Tuning a nanobody against riboflavin synthase

The surface this nanobody covers on riboflavin synthase, from a Parcubacteria group bacterium, is a patchwork of strands and loops with a little helix at the margin. It offers exposed backbone for hydrogen bonding, small nonpolar patches and a scattering of charged side chains. The structures and effects described here are all computed predictions, and none has been checked by experiment.

Target sequence: MFTGIIEHQGTVKKKTATRLHVEATAGLIEQLTIGASIAVNGVCLTISKIPTETVFAFDVMSETLRRTTLGGLKLNAAVNLELPLRIGGHFGGHIVQGHVDGTAAITRIRRNGNSRVISFAAPEKILNHMVEQGSIAIDGVSLTLLKVSDTGFSIGIIPNTKDRTTLAHATVGLEVNVETDIVAKYVHKFINASLKKRHETR

Starting nanobody: ELQLVESGGGLVQAGGSLTVSCAASGFTFSSYYMGWSRQAPGKERELVAYIYPDGTTRYEDTVKGRFTISRDNAKNTLYLQMNSLKPEDTAMYYCARLSVSGNSEPYWGQGTQVTVSG

Predicted structure:
């Protein structure tokens, strides 16, 4: 389980059909264990190898490569990294499982004082689990939704969040991983089940 | 060498139609997400339509239902059919090779001007 508070970044150093190698600081790698979990751009992955003091590797299922941005990462791409929440650790974001629901594309960026408003296009199926002022994870970053429409959504970011994550390099046309809030998914499921029950009893 | 060359822009009356196209070279066209952005004077660039390698398409709200993006992988060509054009569609239209966050920035062509009068 993760929080969407990003404190580490890494760089893709090698990619095969089913495995990625990521370089990060020695201080991060020291905390890793083979068989343990890490979130990479909000995707929960199992560490399969630690070849050097600065590199770790993980296997990726074909489904995960197809459903997330991981399949499109090139050599030297930057990624957000998050270790699992520790017992007694700070809970600064929201519940992030590391189970990406799909991808969205950046359609517009507008400066608003010291912050930026980023707009995205996304499929209806993931938009149905979004509410204004609700939580969302973008490439594993916990953010607050501003606007939600039938075709997209927007978020606001401040300079510190931007500077600590791959959102520093956000530009129109980039795709990102999206995970909707697990609370919203359960509420949506419950409401739909309740509506079906009412329809059936009529 | 990687190149995106847009063409087909011009002057059209409101309510009219226009198709712009983009000839791509220097990369494996069929493997990339491709899209169209536009920028009017004094406004931010916006992605108005894009298409996945598998042919799935997406559109920005203000163009949905009026614009159609398509690709011909055999000809390495991207298209944007624009119908029911409005004066607010006036902009420079750019062809784009898109990417995922963390990679290099998207590659843009030089653009083709579309002007809608009336």
């Amino acid at each position: 389980m993760f929080t969407g508070i990003i404190e580490h970044q890494g760089t893709v150093k090698k990619k095969t059909a089913t495995r990625l190698h990521v370089e990060a600081t020695a201080g991060l790698i020291e905390q890793l264990t083979i068989g343990a979990s890490i979130a990479v751009n909000g995707v929960c992955l199992t560490i399969s190898k630690i070849p050097t003091e600065t590199v770790f590797a993980f296997d990726v299922m074909s489904e995960t490569l197809r459903r997330t941005t991981l399949g499109g990462l090139k050599l030297n791409a930057a990624v957000n990294l998050e270790l699992p929440l520790r017992i007694g650790g700070h809970f600064g974001g929201h519940i992030v499982q590391g189970h990406v629901d799909g991808t969205a594309a950046i359609t517009r960026i507008r400066r608003n004082g010291n912050s930026r408003v980023i707009s995205f296009a996304a499929p209806e199926k993931i938009l149905n689990h979004m509410v204004e002022q609700g939580s969302i994870a973008i490439d594993g970053v916990s953010l607050t939704l501003l606007k939600v429409s039938d075709t997209g959504f927007s978020i606001g970011i401040i300079p510190n969040t931007k500077d600590r994550t791959t959102l520093a390099h956000a530009t129109v046309g980039l795709e990102v991983n999206v995970e909707t809030d697990i609370v919203a998914k359960y509420v949506h499921k419950f409401i739909n089940a309740s509506l079906k029950k009412r329809h059936e009893t009529r | 060498e990687l190149q995106l060359v847009e063409s087909g822009g011009g002057l059209v009356q409101a309510g009219g139609s226009l198709t712009v196209s983009c000839a791509a070279s220097g990369f494996t066209f069929s493997s990339y997400y491709m899209g169209w952005s536009r920028q009017a004077p004094g406004k931010e660039r916006e992605l108005v339509a894009y298409i996945y390698p598998d042919g799935t398409t997406r559109y920005e709200d203000t163009v949905k239902g009026r614009f159609t993006i398509s690709r011909d992988n055999a000809k390495n060509t991207l298209y944007l059919q624009m119908n029911s054009l409005k004066p607010e569609d006036t902009a420079m239209y750019y062809c784009a090779r898109l990417s995922v966050s963390g990679n290099s920035e998207p590659y843009w062509g030089q653009g083709t001007q579309v002007t809608v009068s009336g």

Residues are numbered sequentially along each chain, without an antibody numbering scheme. The binder's CDR3 loop lies along target residues Thr171 to Glu175 and reaches across to the stretch from Thr69 to Ala78. CDR1 and CDR2 both meet the target's Glu175, while CDR2 and the framework cover its Ala105, Thr107, Arg108, Pro123 and Thr151. Each mutant is made from, and compared with, the best design so far, called the incumbent.

After p.Ser99Ala in CDR3, the predicted affinity for the target is much lower. The binder's Ser99 makes a backbone hydrogen bond with the target's Glu175, which alanine keeps while adding a bond to Gly173. Elsewhere, binder Tyr52 loses its hydrogen bond to target Glu175, and binder Asp61 and Glu105 stop resting against target Thr151 and Thr171, respectively. The serine hydroxyl may help shape the loop, though the contacts do not show this directly. The starting design remains the incumbent.

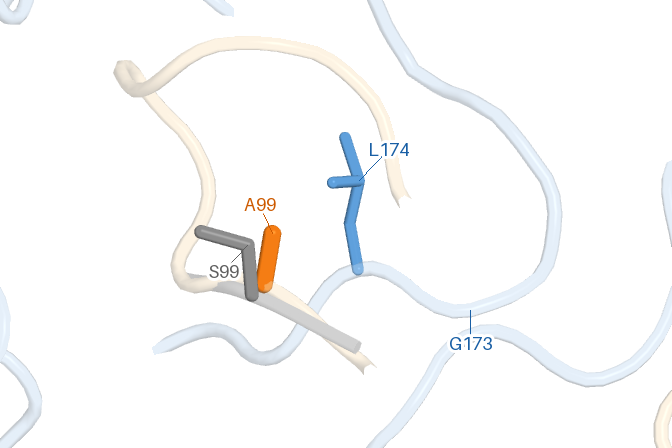
The p.Ser99Ala site, with the old side chain in gray, the new one in orange, and target residues Gly173 and Leu174 in blue. In every panel, a dashed line is a polar contact in that particular model; the description keeps to bonds found in a majority of the models.

Incorporating p.Tyr33Phe in CDR1 is predicted to boost affinity. The binder's Tyr33 both lies against the target's Glu175 and hydrogen bonds to it. Phenylalanine keeps the packing without the bond, and binder Glu60 gains a hydrogen bond to target Thr107. The hydroxyl thus appears dispensable, perhaps because water can satisfy the glutamate just as well. This mutant becomes the incumbent.

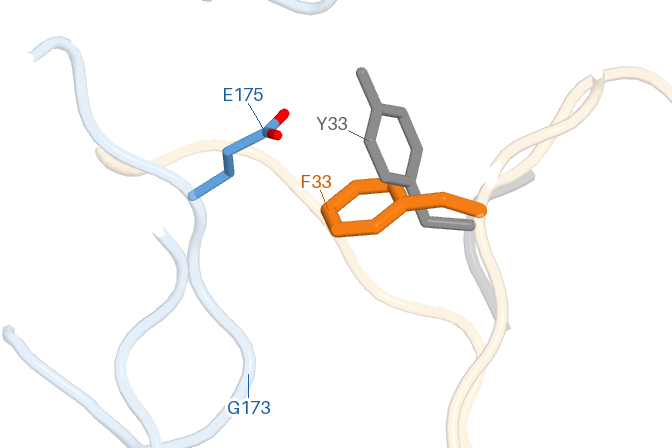
The p.Tyr33Phe mutation beside target residues Gly173 and Glu175.

The binder with p.Arg58Phe in CDR2 is expected to outbind the incumbent. Where arginine touches the target's Pro123, phenylalanine covers both Ala122 and Pro123, a nonpolar patch that plausibly suits an aromatic ring better than a charged group. Binder Glu60 also trades its hydrogen bond to target Thr107 for a salt bridge with target Arg108, while binder Ser101 loses contact with target Leu174. Phe58 is carried forward alongside Phe33.

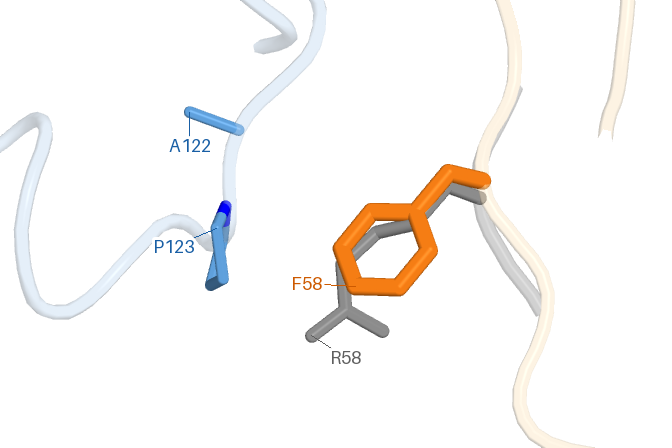
The p.Arg58Phe mutation with target residues Ala122 and Pro123.

Made on this new background, the p.Ser99Ala variant is predicted to bind the target far worse. Alanine again bonds through its backbone to the target's Gly173 as well as Glu175. Binder Glu105 again parts from target Thr171, although binder Ser101 regains target Leu174. The repeated result suggests that the serine side chain matters in a way that extra backbone bonding cannot replace, and the incumbent keeps it.

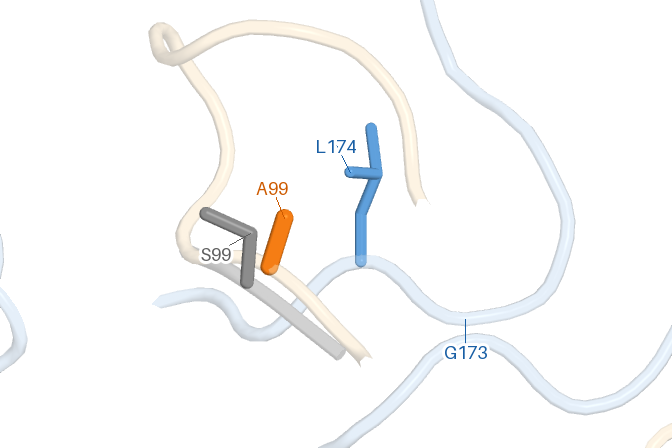
The p.Ser99Ala mutation in the Phe33 and Phe58 background, near target residues Gly173 and Leu174.

After p.Tyr32Asn in CDR1, the computed affinity is about the same. In the incumbent, Tyr32 hydrogen bonds to the target's Lys74, whereas the shorter asparagine finds no lasting partner on the target. That bond seems to be worth little, as is common with flexible, exposed lysines. The mutation is not kept.

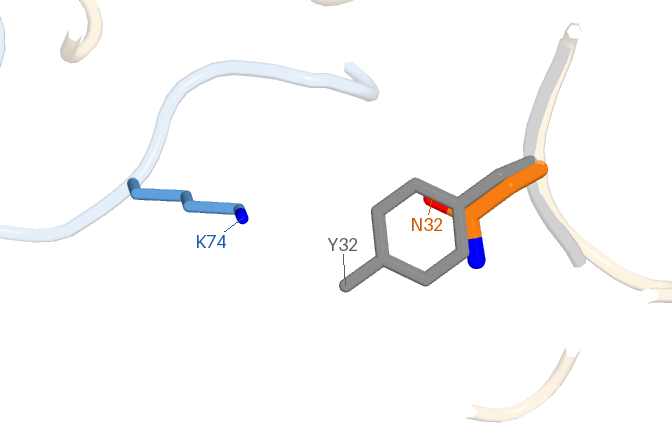
The p.Tyr32Asn mutation and the target's Lys74.

Incorporating p.Asn103Ser in CDR3 is expected to leave affinity essentially unaltered. The binder's Asn103 hydrogen bonds to the backbone of target Gly72 and Lys74 and leans on the lysine. Serine preserves the interactions with Lys74 but drops the bond to Gly72. Meanwhile, binder Ser101 picks up target Leu174, and binder Glu105 lets go of target Thr171. A smaller polar residue apparently suffices here, but the incumbent stands.

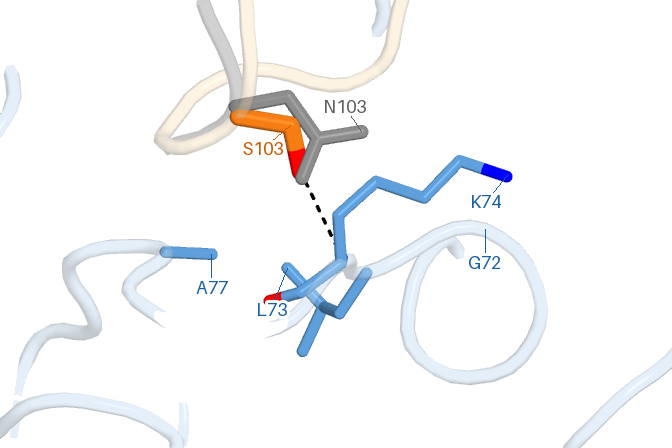
The p.Asn103Ser mutation among target residues Gly72, Leu73, Lys74 and Ala77.

The binder with p.Gly102Ser in CDR3 is predicted to underperform the incumbent by a wide margin. Binder Gly102 forms a main-chain hydrogen bond with the target's Ala78. With serine there, the complex cannot be modelled reliably, so there are no new contacts to interpret. Glycine permits close approaches and backbone angles that other residues resist, and either property could matter here. The glycine stays.

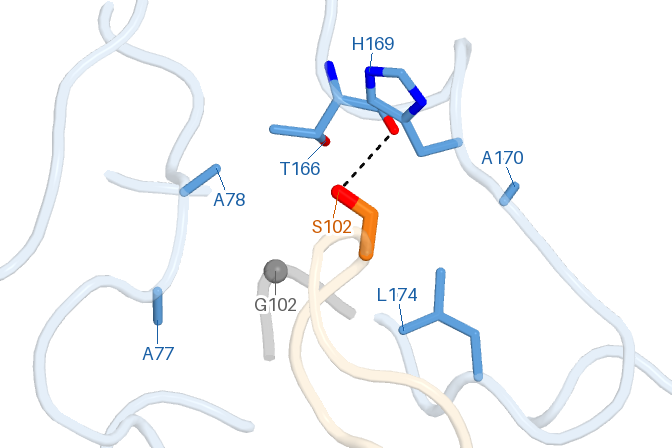
The p.Gly102Ser mutation with target residues including Ala77, Ala78, Thr166 and Leu174.

The p.Val100Tyr variant, also in CDR3, is computed to bind the target much worse. The binder's Val100 nestles against target Thr69, Gly72 and Leu73. Tyrosine still touches Thr69 and Gly72 but exchanges Leu73 for Glu175, and binder Ser99 adds a backbone bond to target Gly173. The long ring probably cannot settle where the compact valine does, forfeiting a hydrophobic contact with the leucine. Valine is retained.

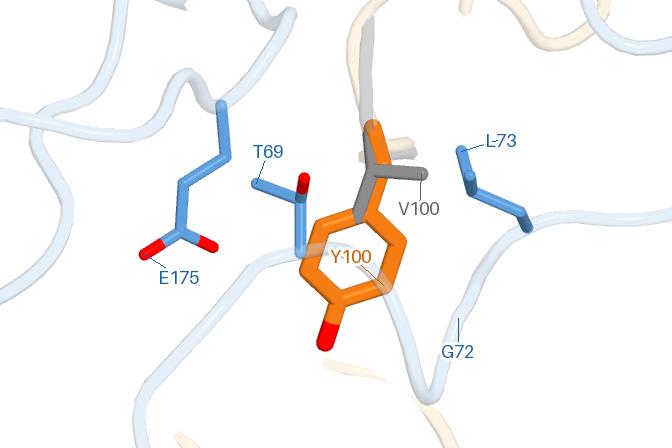
The p.Val100Tyr mutation with target residues Thr69, Gly72, Leu73 and Glu175.

After p.Gly102Leu, the predicted affinity is far lower. In place of the incumbent's backbone pairing between binder Gly102 and target Ala78, there is no dependable binding arrangement to inspect. Since a small polar residue and a larger hydrophobic one fare alike, the likely problem is having a side chain here at all. The incumbent is unchanged.

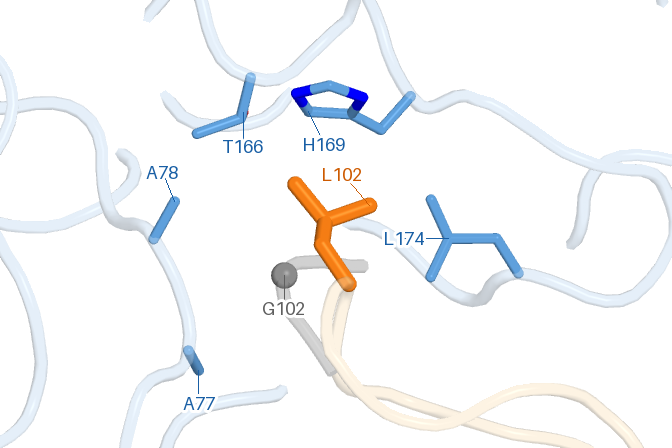
The p.Gly102Leu mutation near target residues Ala77, Ala78, Thr166, His169 and Leu174.

Incorporating p.Tyr50Val in CDR2 is expected to reduce affinity. The incumbent's Tyr50 lies across target Ala105 and Ala121 and hydrogen bonds to the backbone of Ala121. Valine only grazes Ala105, and binder Asp61 loses its packing against target Thr151. Hydrophobicity alone seems insufficient without tyrosine's reach, although this mutant cannot separate the ring's contribution from the hydroxyl's. Tyr50 stays.

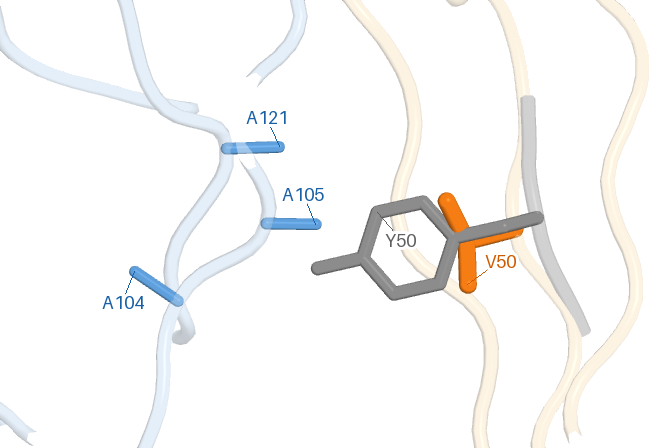
The p.Tyr50Val mutation facing target residues Ala104, Ala105 and Ala121.

The binder with p.Tyr52Asn in CDR2 roughly matches the incumbent in predicted affinity. Tyrosine touches and hydrogen bonds to the target's Glu175, while asparagine has no persistent contact with the target. New hydrogen bonds involving backbone appear elsewhere, linking binder Tyr50, Tyr59 and Ser99 to target Ala105, Thr151 and Gly173, respectively. These may offset the loss, or the tyrosine may contribute little to begin with. The mutation is not carried forward.

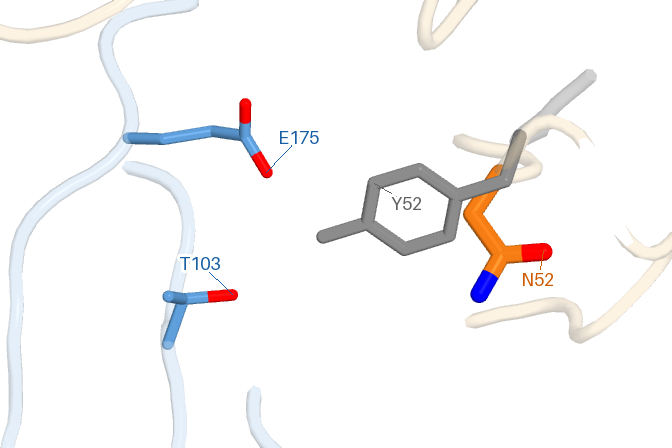
The p.Tyr52Asn mutation with target residues Thr103 and Glu175.

The p.Pro106Thr variant in CDR3 is predicted to bind the target far worse. The binder's Pro106 sits against target Gly173 and Leu174, whereas threonine merely brushes Val172 and Leu174. Binder Ser101 gains target Leu174 and binder Glu105 loses target Thr171, but that same exchange accompanies the neutral p.Asn103Ser. The cost more likely comes from losing the proline ring, which supplies both a nonpolar surface and a restraint on the backbone. The incumbent keeps its proline.

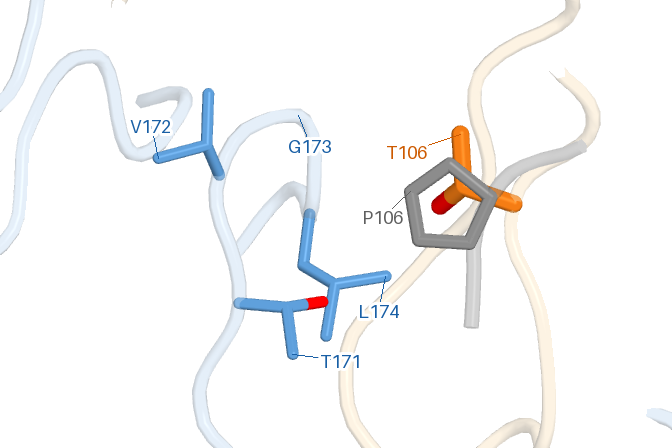
The p.Pro106Thr mutation alongside target residues Thr171, Val172, Gly173 and Leu174.

After p.Val100Phe, the computed affinity is much lower. Valine's fit against target Thr69, Gly72 and Leu73 gives way to a complex too uncertain to read contacts from. Phenylalanine lacks tyrosine's hydroxyl, so the two aromatic mutants together point to size or shape, more than polarity, as the obstacle. The mutant is set aside.

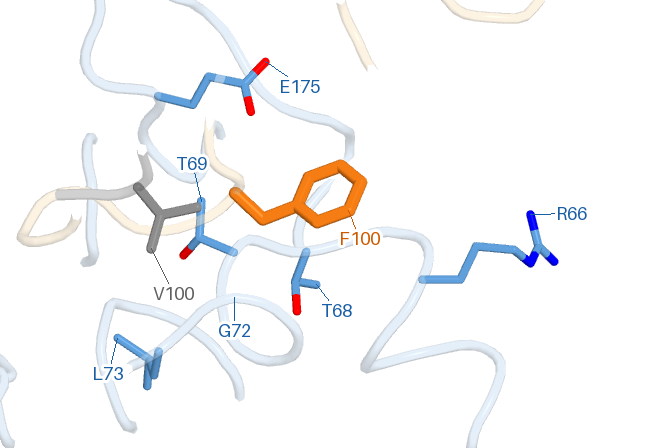
The p.Val100Phe mutation with target residues including Thr69, Gly72, Leu73 and Glu175.

Incorporating p.Val100Met is predicted to reduce affinity sharply. The binder again has no trustworthy placement, so it is unclear whether any of valine's contacts with target Thr69, Gly72 and Leu73 survive. Methionine is nonpolar and flexible, but it is longer than valine, which strengthens the inference that room here is limited. Val100 remains.

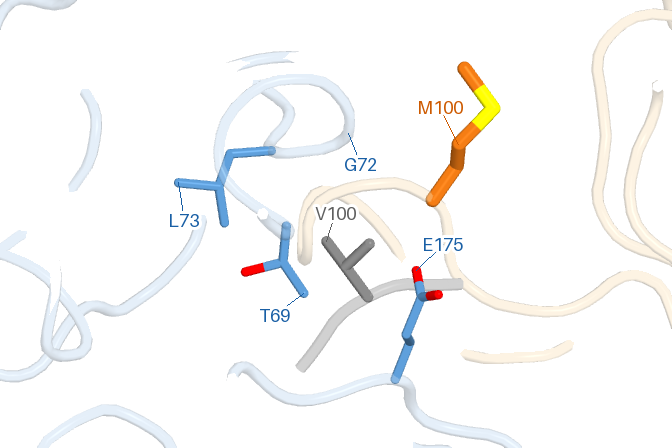
The p.Val100Met variant overlaid on the incumbent's pose, with target residues Thr69, Gly72, Leu73 and Glu175.

The binder with p.Phe33Asp in CDR1 is expected to outbind the incumbent. Like phenylalanine, aspartate rests against the target's Glu175, but it brings like charges close together, so its own contacts do not explain the gain. Around it, binder Tyr52 loses its hydrogen bond and packing with that glutamate, and binder Leu98 comes into contact with it. Binder Tyr59 and Ser99 gain backbone hydrogen bonds to target Thr151 and Gly173, respectively. One reading that fits tyrosine, phenylalanine and aspartate alike is that a smaller residue at binder position 33 lets the surrounding loops settle better. This mutant becomes the incumbent.

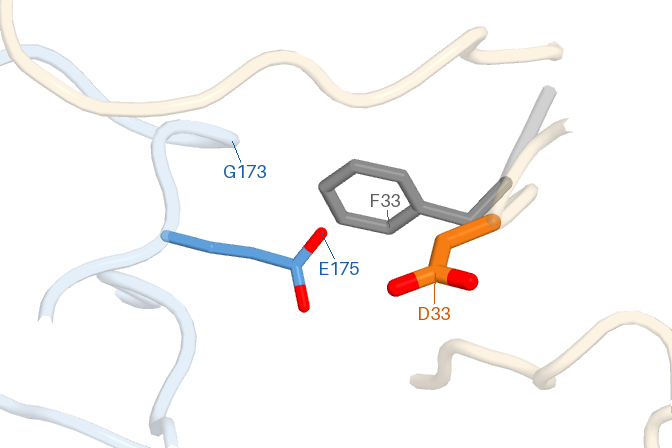
The p.Phe33Asp mutation beside target residues Gly173 and Glu175.

The best design overall carries p.Tyr33Asp, reached by way of phenylalanine, and p.Arg58Phe. It is predicted to bind far better than the starting nanobody, and its interface is modelled with confidence.

Final nanobody: ELQLVESGGGLVQAGGSLTVSCAASGFTFSSYDMGWSRQAPGKERELVAYIYPDGTTFYEDTVKGRFTISRDNAKNTLYLQMNSLKPEDTAMYYCARLSVSGNSEPYWGQGTQVTVSG

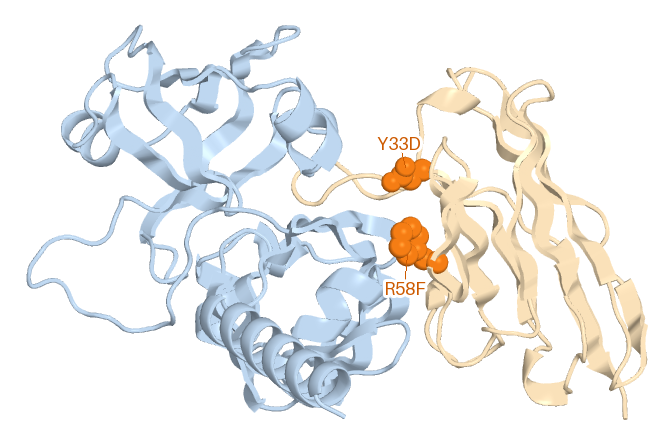
The whole final complex, with the target in pale blue, the binder in pale orange, and the side chains that differ from the start as orange spheres.

Against this target, the predictions favor a closely fitted CDR3 whose backbone pairs with the target's Ala78 and Glu175. In the binder, that means serine at 99, a compact valine at 100 against target Thr69, Gly72 and Leu73, glycine at 102, and proline at 106 over target Gly173 and Leu174. In CDR2 they favor aromatic rings on the small nonpolar patches, with Tyr50 spanning target Ala105 and Ala121, and Phe58 covering target Ala122 and Pro123. At binder position 33 they prefer aspartate to either aromatic residue, despite the nearby negative charge.

Binder positions 32, 52 and 103 look more forgiving, since each accepts a smaller polar residue with little predicted change. The changes to avoid in the binder are a longer or bulkier side chain at 100, adding a side chain at 102, removing the hydroxyl at 99, and giving up the ring at 50 or 106.